Tuning a helical minibinder against a bacterial metallopeptidase domain protein

The target, a bacterial metallopeptidase domain-containing protein: MCPLTRRNLLIGGSGLLLFGCGGSESYTAAKDYYPVTNRYIFHWGKNSSIVIDKDATNTSYSLGGSVNELSWFETGVNAWANTLNEIGISVSFSASSPDVKVYWLNSTQMLAKAGSPYVLGQATTEKEIYMLKGQDQTTTTAVATHEFGHMLGIWSHSFDSNDLMYPYLNSTSLNNRDKRTLVDFLYELSPDFDLHDVAGPLVHSSTGVSIPHYVSSLTTNGCQIHTSTG

The starting minibinder, 84 residues long: MIEEIKEQIAELIKELEPEQRKTIEKFLKDFFKFYEKNKDKKSPDDLKRKVSEFMFGFFDENKEKFGKNKKIVFWIILLLGQLI

Folding the sequences together gives this model.
């Protein structure tokens, strides 16, 4: 156990050895974040299958993904695969009876749909993911991982720019905080839920609008250009 | 609102063993003192971060005391998160 600062002392109980907090490398600097923004939990059932239509049709605003974009999207989703194995969840890609629909937008369509010109991706409570077209491999892959994290039930953001679930694209890989948030906090400690049992749109009165927009506002790529941690 | 959250937490506390309940009741007193001290002094993002640090620090240090009731305690933490 490490205190809120790496310099704090640990005080043991009566008659116990006192530990100096030597800055355990395994914990203290890692500050876990809430899996959701409210007490309402929306995630899938353990031991279930999630079917993703990675290139869903909507002639109003989806241009479709390029071959490369679709491949990078799959790679990004599959970054969760080992973590999902811990809770028995499998993912497959099919246009047949999908649980999640992915749409591919240009910048004009994304601005119109998401309300911001700086959105790289967005996950919605309608079980949809919007991906901005024209990004490079690293960006597209990382955004896919991030948006699928929301779709798995992490309807929040990390406070640490080293986490993939941070609201701005800085880290491009999942870390132990992202994985603990999904497995330990959301699926093991939070109430059971299964989005397969929801017949209509999700009702999430406290979070939906703000979280999707904030998650997908990665135009603070300028923050990444500044290379600040925050 | 805070009173509704307090009522929901009170119901969850009934599920705890006496010593676990004492631990949670002390934490809640300390949390609300901390929250009242900080809620008007921090930006919304700073407050969220500080509250998260306080709650997860408590949870990590004490989770072994709760045994099977670890979920109930985590639910209390989720409810407190509604304040931010």
């Amino acid at each position: 156990m490490c205190p809120l600062t790496r310099r704090n002392l640990l005080i043991g109980g009566s008659g116990l050895l006192l530990f100096g907090c030597g800055g355990s490398e395994s914990y203290t600097a890692a500050k876990d974040y809430y899996p959701v923004t409210n007490r309402y939990i929306f995630h899938w059932g353990k031991n279930s299958s999630i079917v993703i239509d990675k290139d869903a049709t909507n002639t109003s605003y989806s241009l479709g993904g390029s071959v490369n974009e679709l491949s990078w999207f799959e790679t990004g989703v599959n970054a969760w695969a080992n973590t999902l194995n811990e809770i028995g969840i499998s993912v497959s890609f099919s246009a047949s009876s999908p649980d999640v629909k992915v749409y591919w937008l240009n910048s004009t369509q994304m601005l119109a749909k998401a309300g911001s010109p700086y959105v790289l991706g967005q996950a919605t409570t309608e079980k949809e993911i919007y991906m901005l077209k024209g990004q490079d491999q690293t960006t597209t892959t990382a955004v896919a991982t991030h948006e699928f994290g929301h779709m798995l039930g992490i309807w929040s953001h990390s406070f640490d720019s080293n986490d993939l679930m941070y609201p701005y694209l800085n880290s491009t890989s999942l870390n132990n905080r992202d994985k603990r948030t999904l497995v330990d906090f959301l699926y093991e400690l939070s109430p059971d839920f299964d989005l397969h049992d929801v017949a209509g749109p999700l009702v999430h009165s406290s979070t939906g609008v703000s979280i999707p927009h904030y998650v997908s506002s990665l135009t603070t790529n300028g923050c990444q250009i500044h290379t600040s941690t925050g | 609102m805070i009173e509704e959250i307090k009522e929901q937490i009170a119901e969850l506390i009934k599920e705890l063993e006496p010593e676990q309940r004492k631990t949670i009741e002390k934490f809640l007193k300390d949390f609300f003192k901390f929250y009242e001290k900080n809620k008007d002094k921090k930006s919304p993002d700073d407050l969220k971060r500080k509250v998260s640090e306080f709650m997860f620090g408590f949870f990590d240090e004490n989770k072994e005391k709760f045994g099977k009731n670890k979920k109930i305690v985590f639910w209390i933490i989720l409810l407190l998160g509604q304040l931010i």

The site combined target loops, bearing Y34, I41, F159 and P191, with a helix presenting F185 and L189. The starting binder covered this largely hydrophobic surface with helices 3 and 4. All structures and binding effects described here, however plausible, were predicted rather than measured. Each candidate was made from the best design so far, called the reference.

1. E4D with L78F underperformed the starting design in silico. On helix 4, leucine 78 had rested against the target's Y34 and I41. Phenylalanine kept I41 but traded Y34 for Y40 and V215, and neighboring contacts disappeared as the binder shifted, suggesting that the ring was too bulky. Position 4 made no lasting contact in either form.

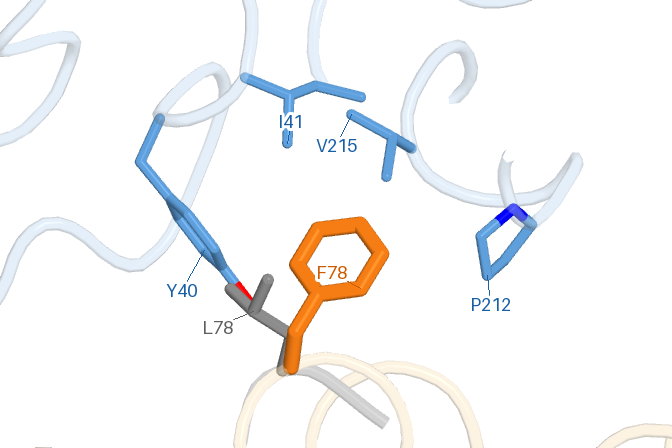
L78F near target Y40, I41, P212 and V215, with the old side chain gray, the new one orange and target residues blue. Throughout, dashed lines are the polar contacts of just the one model drawn; the text follows the consensus of the predictions, so the two can differ.

2. Q8Y, E61L and Q82D together underperformed in silico. The new tyrosine on helix 1 reached target P212, while position 61 stayed off the interface. Aspartate 82 lay against target R39 as glutamine had, with no salt bridge evident despite the opposite charges.

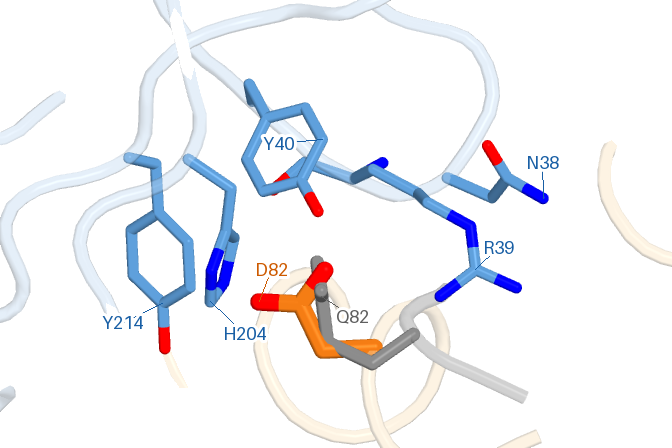
Q82D among target N38, R39, Y40, H204 and Y214.

3. The candidate carrying K48M and I84Y underperformed in silico. Methionine 48 found no steady partner, and the terminal tyrosine only grazed target N38 and R39. The cost may have come elsewhere, as binder M55 left target Y34 and binder F74 left target F185.

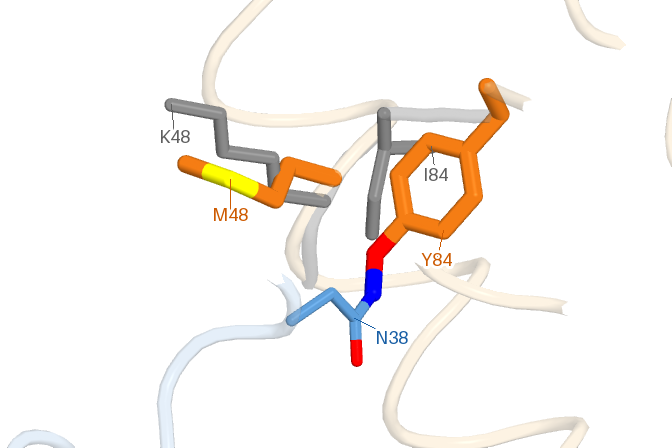
I84Y and K48M, shown with target N38.

4. D45Y, R49K and K70R outperformed the start in silico and became the reference. On helix 3, tyrosine 45 reached target F159, which aspartate had not, and lysine 49 preserved arginine's contact with that ring. Position 70 loosened against target L189, while binder K48 gained a hydrogen bond to target T37. The aromatic pairing plausibly helped, though no mutation was tested alone.

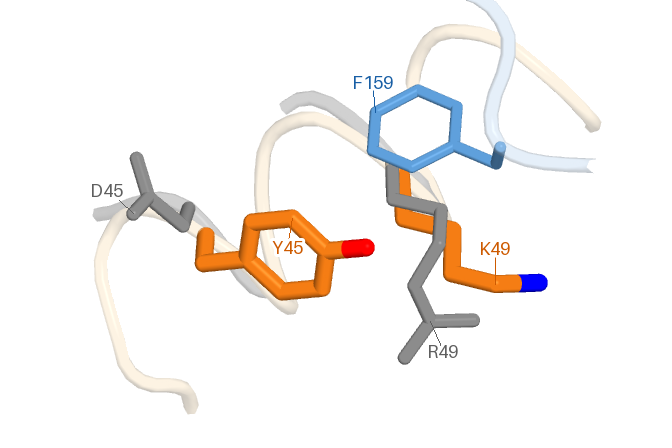
R49K and D45Y beside target F159.

5. With S52M, I77Q and G81I, the design underperformed badly in silico. Methionine 52 spread across target Y34, T37 and F159, glutamine 77 added a hydrogen bond to Y34, and isoleucine 81 met N38. However, binder K48 and D60 lost their hydrogen bonds to the target, which may have outweighed the additions.

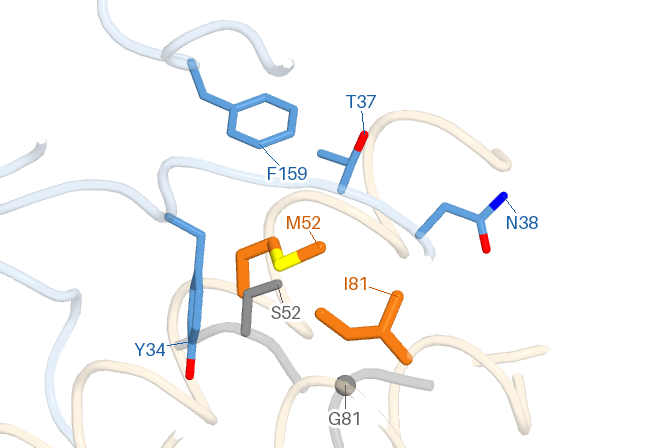
S52M and G81I with target Y34, T37, N38 and F159.

6. Q8Y plus G57M underperformed by a wide margin in silico. Both positions had only skimmed the target. Now tyrosine lay along its S210 to P212 stretch, bonding to the backbone, and methionine met its Y27. Meanwhile binder M55 and F56 lost target Y34 and Y33 respectively, so peripheral gains apparently came at the center's expense.

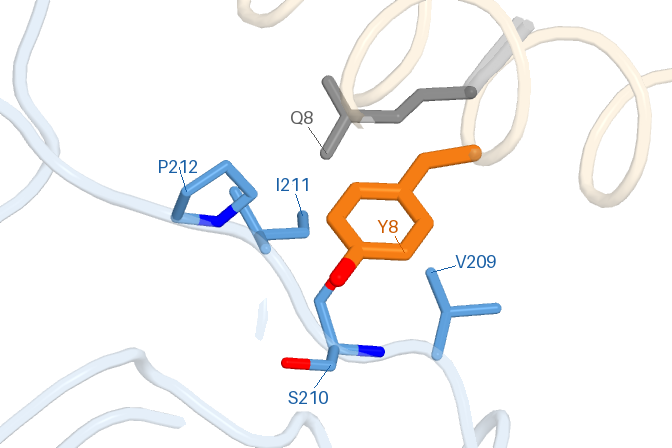
Q8Y alongside target V209, S210, I211 and P212.

7. Combining Y45A, E53D and D60N gave a candidate that underperformed in silico. Alanine gave up the tyrosine's contact with target F159, which aspartate 53 merely brushed. Asparagine 60 removed a negative charge near target D32 but lost the hydrogen bond to the backbone of target K31. Either loss could have mattered.

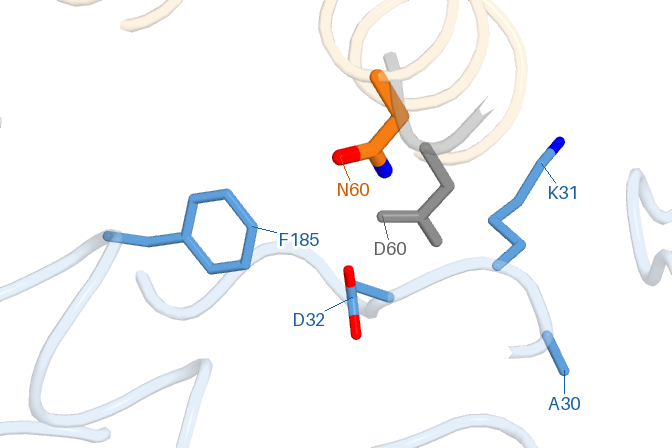
D60N near target A30, K31, D32 and F185.

8. D60F and Q82Y strongly underperformed in silico. Phenylalanine 60 settled against target D32 and F185, but its ring could not replace aspartate's hydrogen bond to K31. Tyrosine 82 stayed on target R39. Binder M55 and L78 slipped off target Y34 and P191 respectively, perhaps adding to the damage.

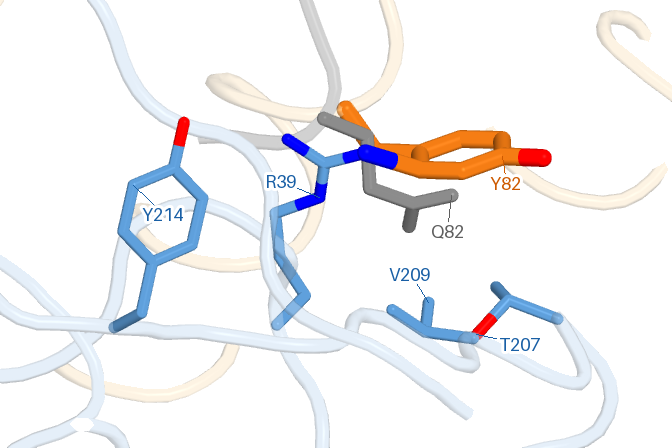
Q82Y with target R39, T207, V209 and Y214.

9. In silico, Q8L with K49W underperformed the reference substantially. Leucine 8 met target V209, and tryptophan 49 covered H157 as well as F159. Binder Y45 lost its own hold on F159, as though the large indole had displaced its neighbor one helical turn away.

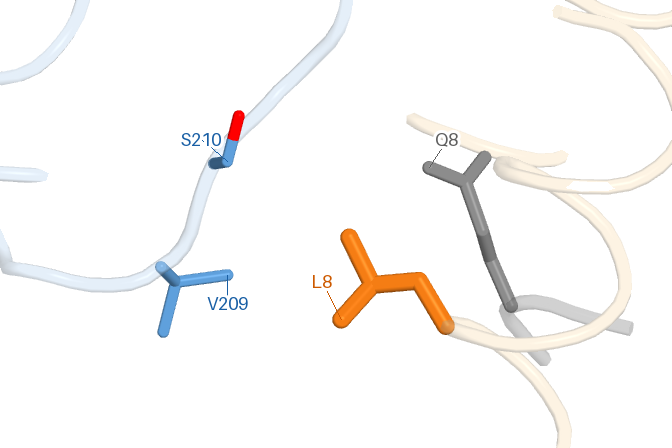
Q8L beside target V209 and S210.

10. F59Y and I77F outperformed in silico, and both were carried forward. Tyrosine 59 retained phenylalanine's contacts with target F185 and L189. Position 77 stayed against target Y34 and added a hydrogen bond to it through its own backbone. Nearby, binder F74 gained target I41 and L186, so helix 4 may have seated better overall, despite some losses at L78.

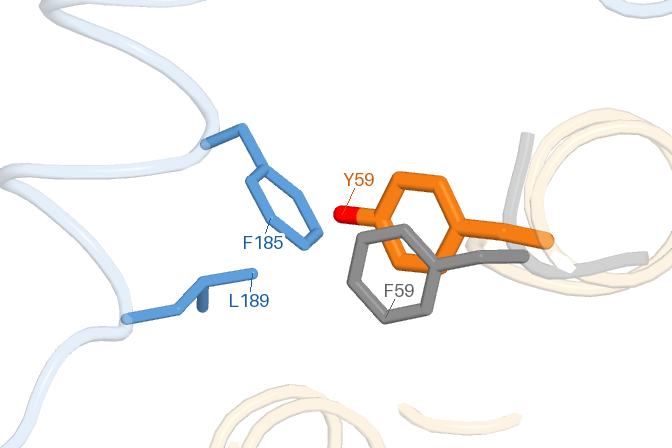
F59Y against target F185 and L189.

11. The pair S52N and G81I outperformed in silico, giving a new reference. Where serine had made only glancing contact, asparagine hydrogen-bonded to the backbone of target D32 and Y34 and leaned on F159. Isoleucine 81 supplied a side chain against Y34. An amide suits exposed loop backbone because it both donates and accepts hydrogen bonds. G81I had also appeared in candidate 5, so it did not guarantee a gain.

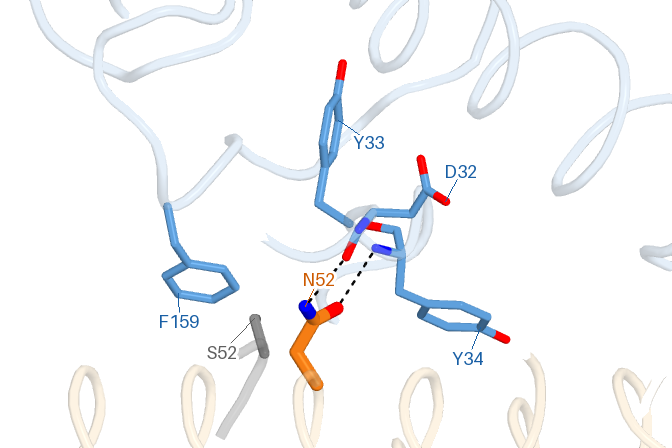
S52N with target D32, Y33, Y34 and F159.

12. K37F with K49L roughly matched the reference in silico and was not kept. Binder position 37 remained off the interface, and leucine 49 touched target F159 as lysine had. That contact probably depended more on a hydrocarbon chain than on charge.

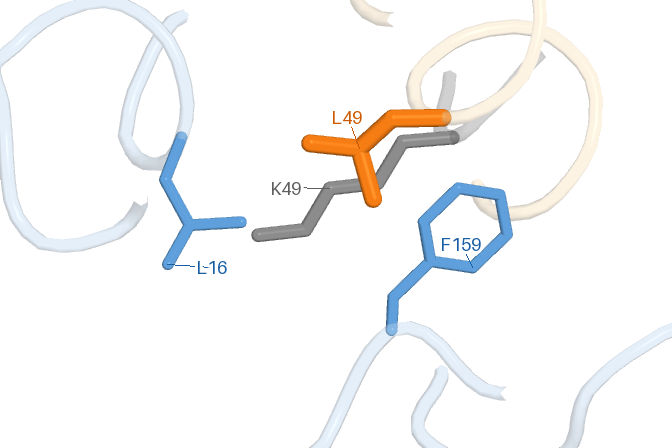
K49L near target L16 and F159.

13. Q8E, F74S and L78F underperformed heavily in silico. Glutamate lost glutamine's contact with target V209 and its bond to the S210 backbone. Serine 74 abandoned target F185 and L189, while phenylalanine 78 moved from P191 and I211 toward V36 and R39. Uncovering so much hydrophobic surface was a likely cost.

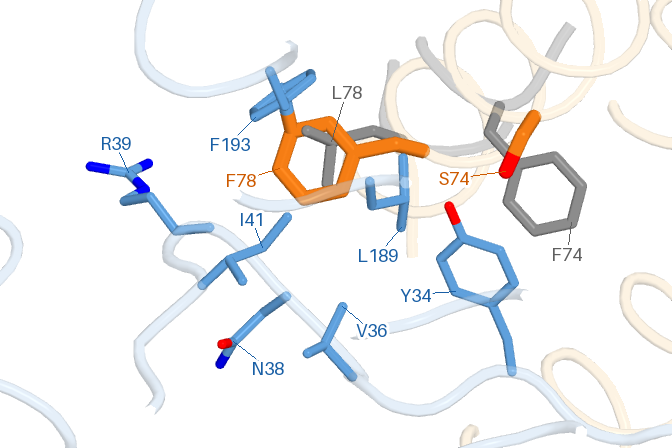
L78F and F74S amid target Y34, V36, R39, I41 and L189.

14. A candidate with D30S, N52E and I81N underperformed in silico. Serine 30 picked up target G23 and S24, and asparagine 81 remained on Y34. Glutamate 52 also touched Y34, but the hydrogen bonds to the target backbone vanished, possibly because a carboxylate cannot donate as an amide does.

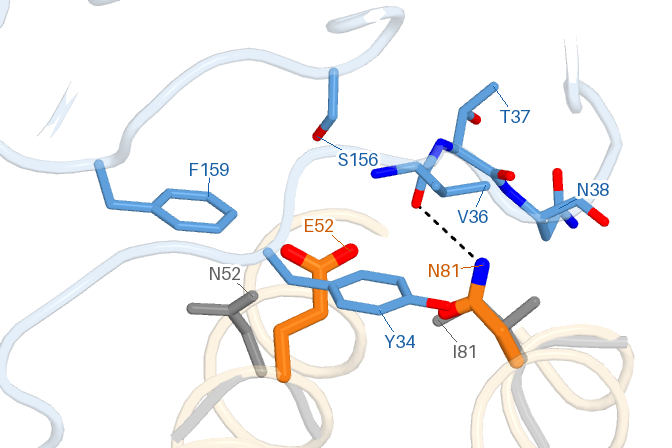
N52E and I81N with target Y34, V36, T37, N38 and F159.

15. E15S, F34N and I72L underperformed severely in silico. On helix 1, glutamate 15 had hydrogen-bonded to target S206 and touched T207, and the shorter serine reached neither. Position 72 still only grazed target H204. Binder F34 had no steady target contact, but making it polar may have disturbed the binder's own fold.

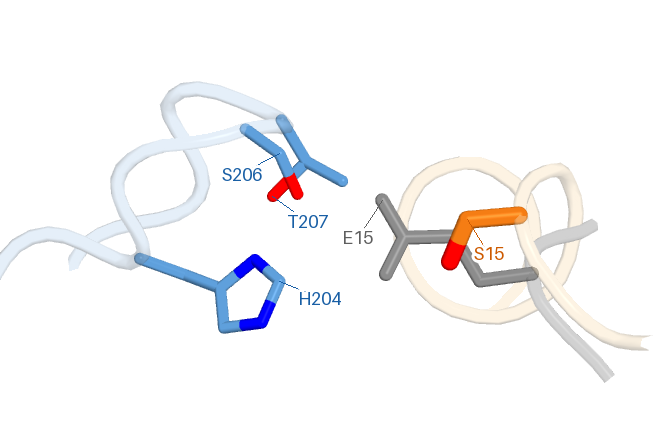
E15S near target H204, S206 and T207.

16. Introducing Q8W, W75T and L79F made the design underperform in silico. Tryptophan 75 had spanned target P191, L202, V203, H204, V209 and I211, a patch that threonine seemed too small to cover. Tryptophan 8 lost glutamine's bond to the target backbone, while position 79 kept its contact with I211.

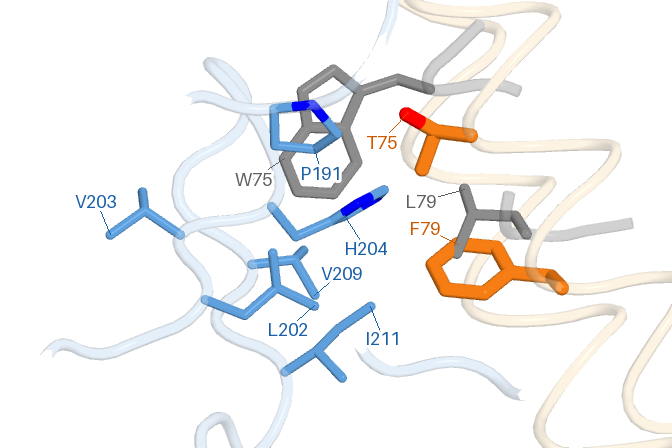
W75T and L79F with target P191, L202, V203, H204, V209 and I211.

17. F34L together with K71R underperformed in silico. Arginine 71 kept lysine's contact with target L189 and added hydrogen bonds to the backbone of E188 and S190, while binder position 34 stayed off the interface. These contacts did not explain the decline.

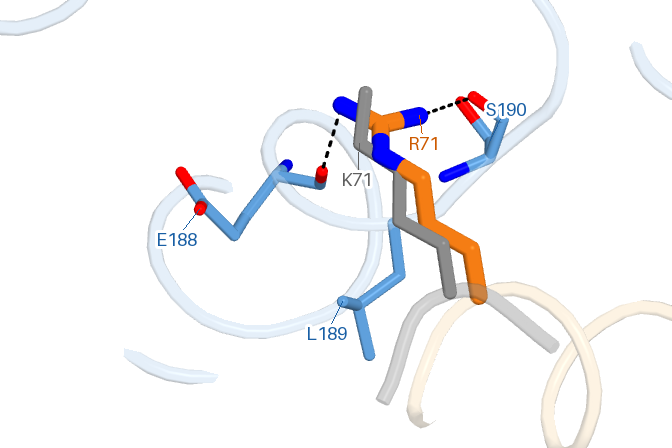
K71R beside target E188, L189 and S190.

The best design was candidate 11, which carried D45Y, R49K, S52N, F59Y, K70R, I77F and G81I. It far outperformed the start in silico, and its interface was predicted with confidence.

Its sequence: MIEEIKEQIAELIKELEPEQRKTIEKFLKDFFKFYEKNKDKKSPYDLKKKVNEFMFGFYDENKEKFGKNRKIVFWIFLLLIQLI

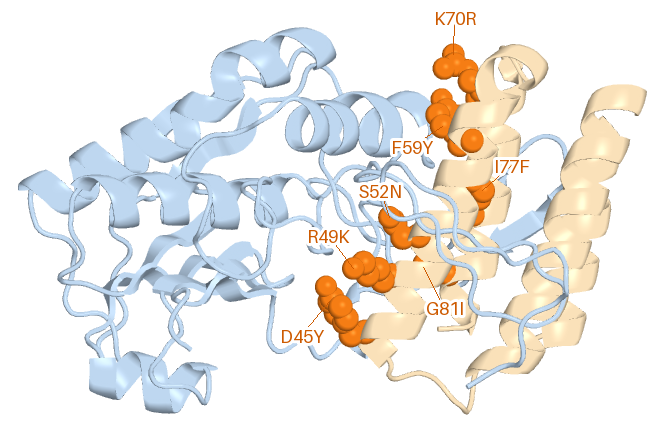
The final complex, with the target pale blue, the binder pale orange and side chains that differ from the start as orange spheres.

The predictions favored a binder that surrounded target Y34 with hydrophobic side chains, here M55, F56, F74, F77 and I81. Binder aromatics at 56, 59 and 74 covered the target's F185 and L189 helix, while a broad W75 and leucines at 78 and 79 covered the patch around P191 and I211. Target F159 was best served by a tyrosine at 45 and a lysine or leucine at 49. The favored polar groups were those that reached hydrogen-bond partners in target loops: N52 to the D32 and Y34 backbone, Q8 to the S210 backbone, and E15 to S206.

The predictions disfavored candidates that shrank binder positions 15, 45, 74 or 75, put bulky rings at 49 or 78, or replaced Q8, F34, N52, D60 or Q82. Because mutations always came in groups, these preferences remain inferences. Across them, new contacts at the rim seldom improved predicted binding when established ones were lost.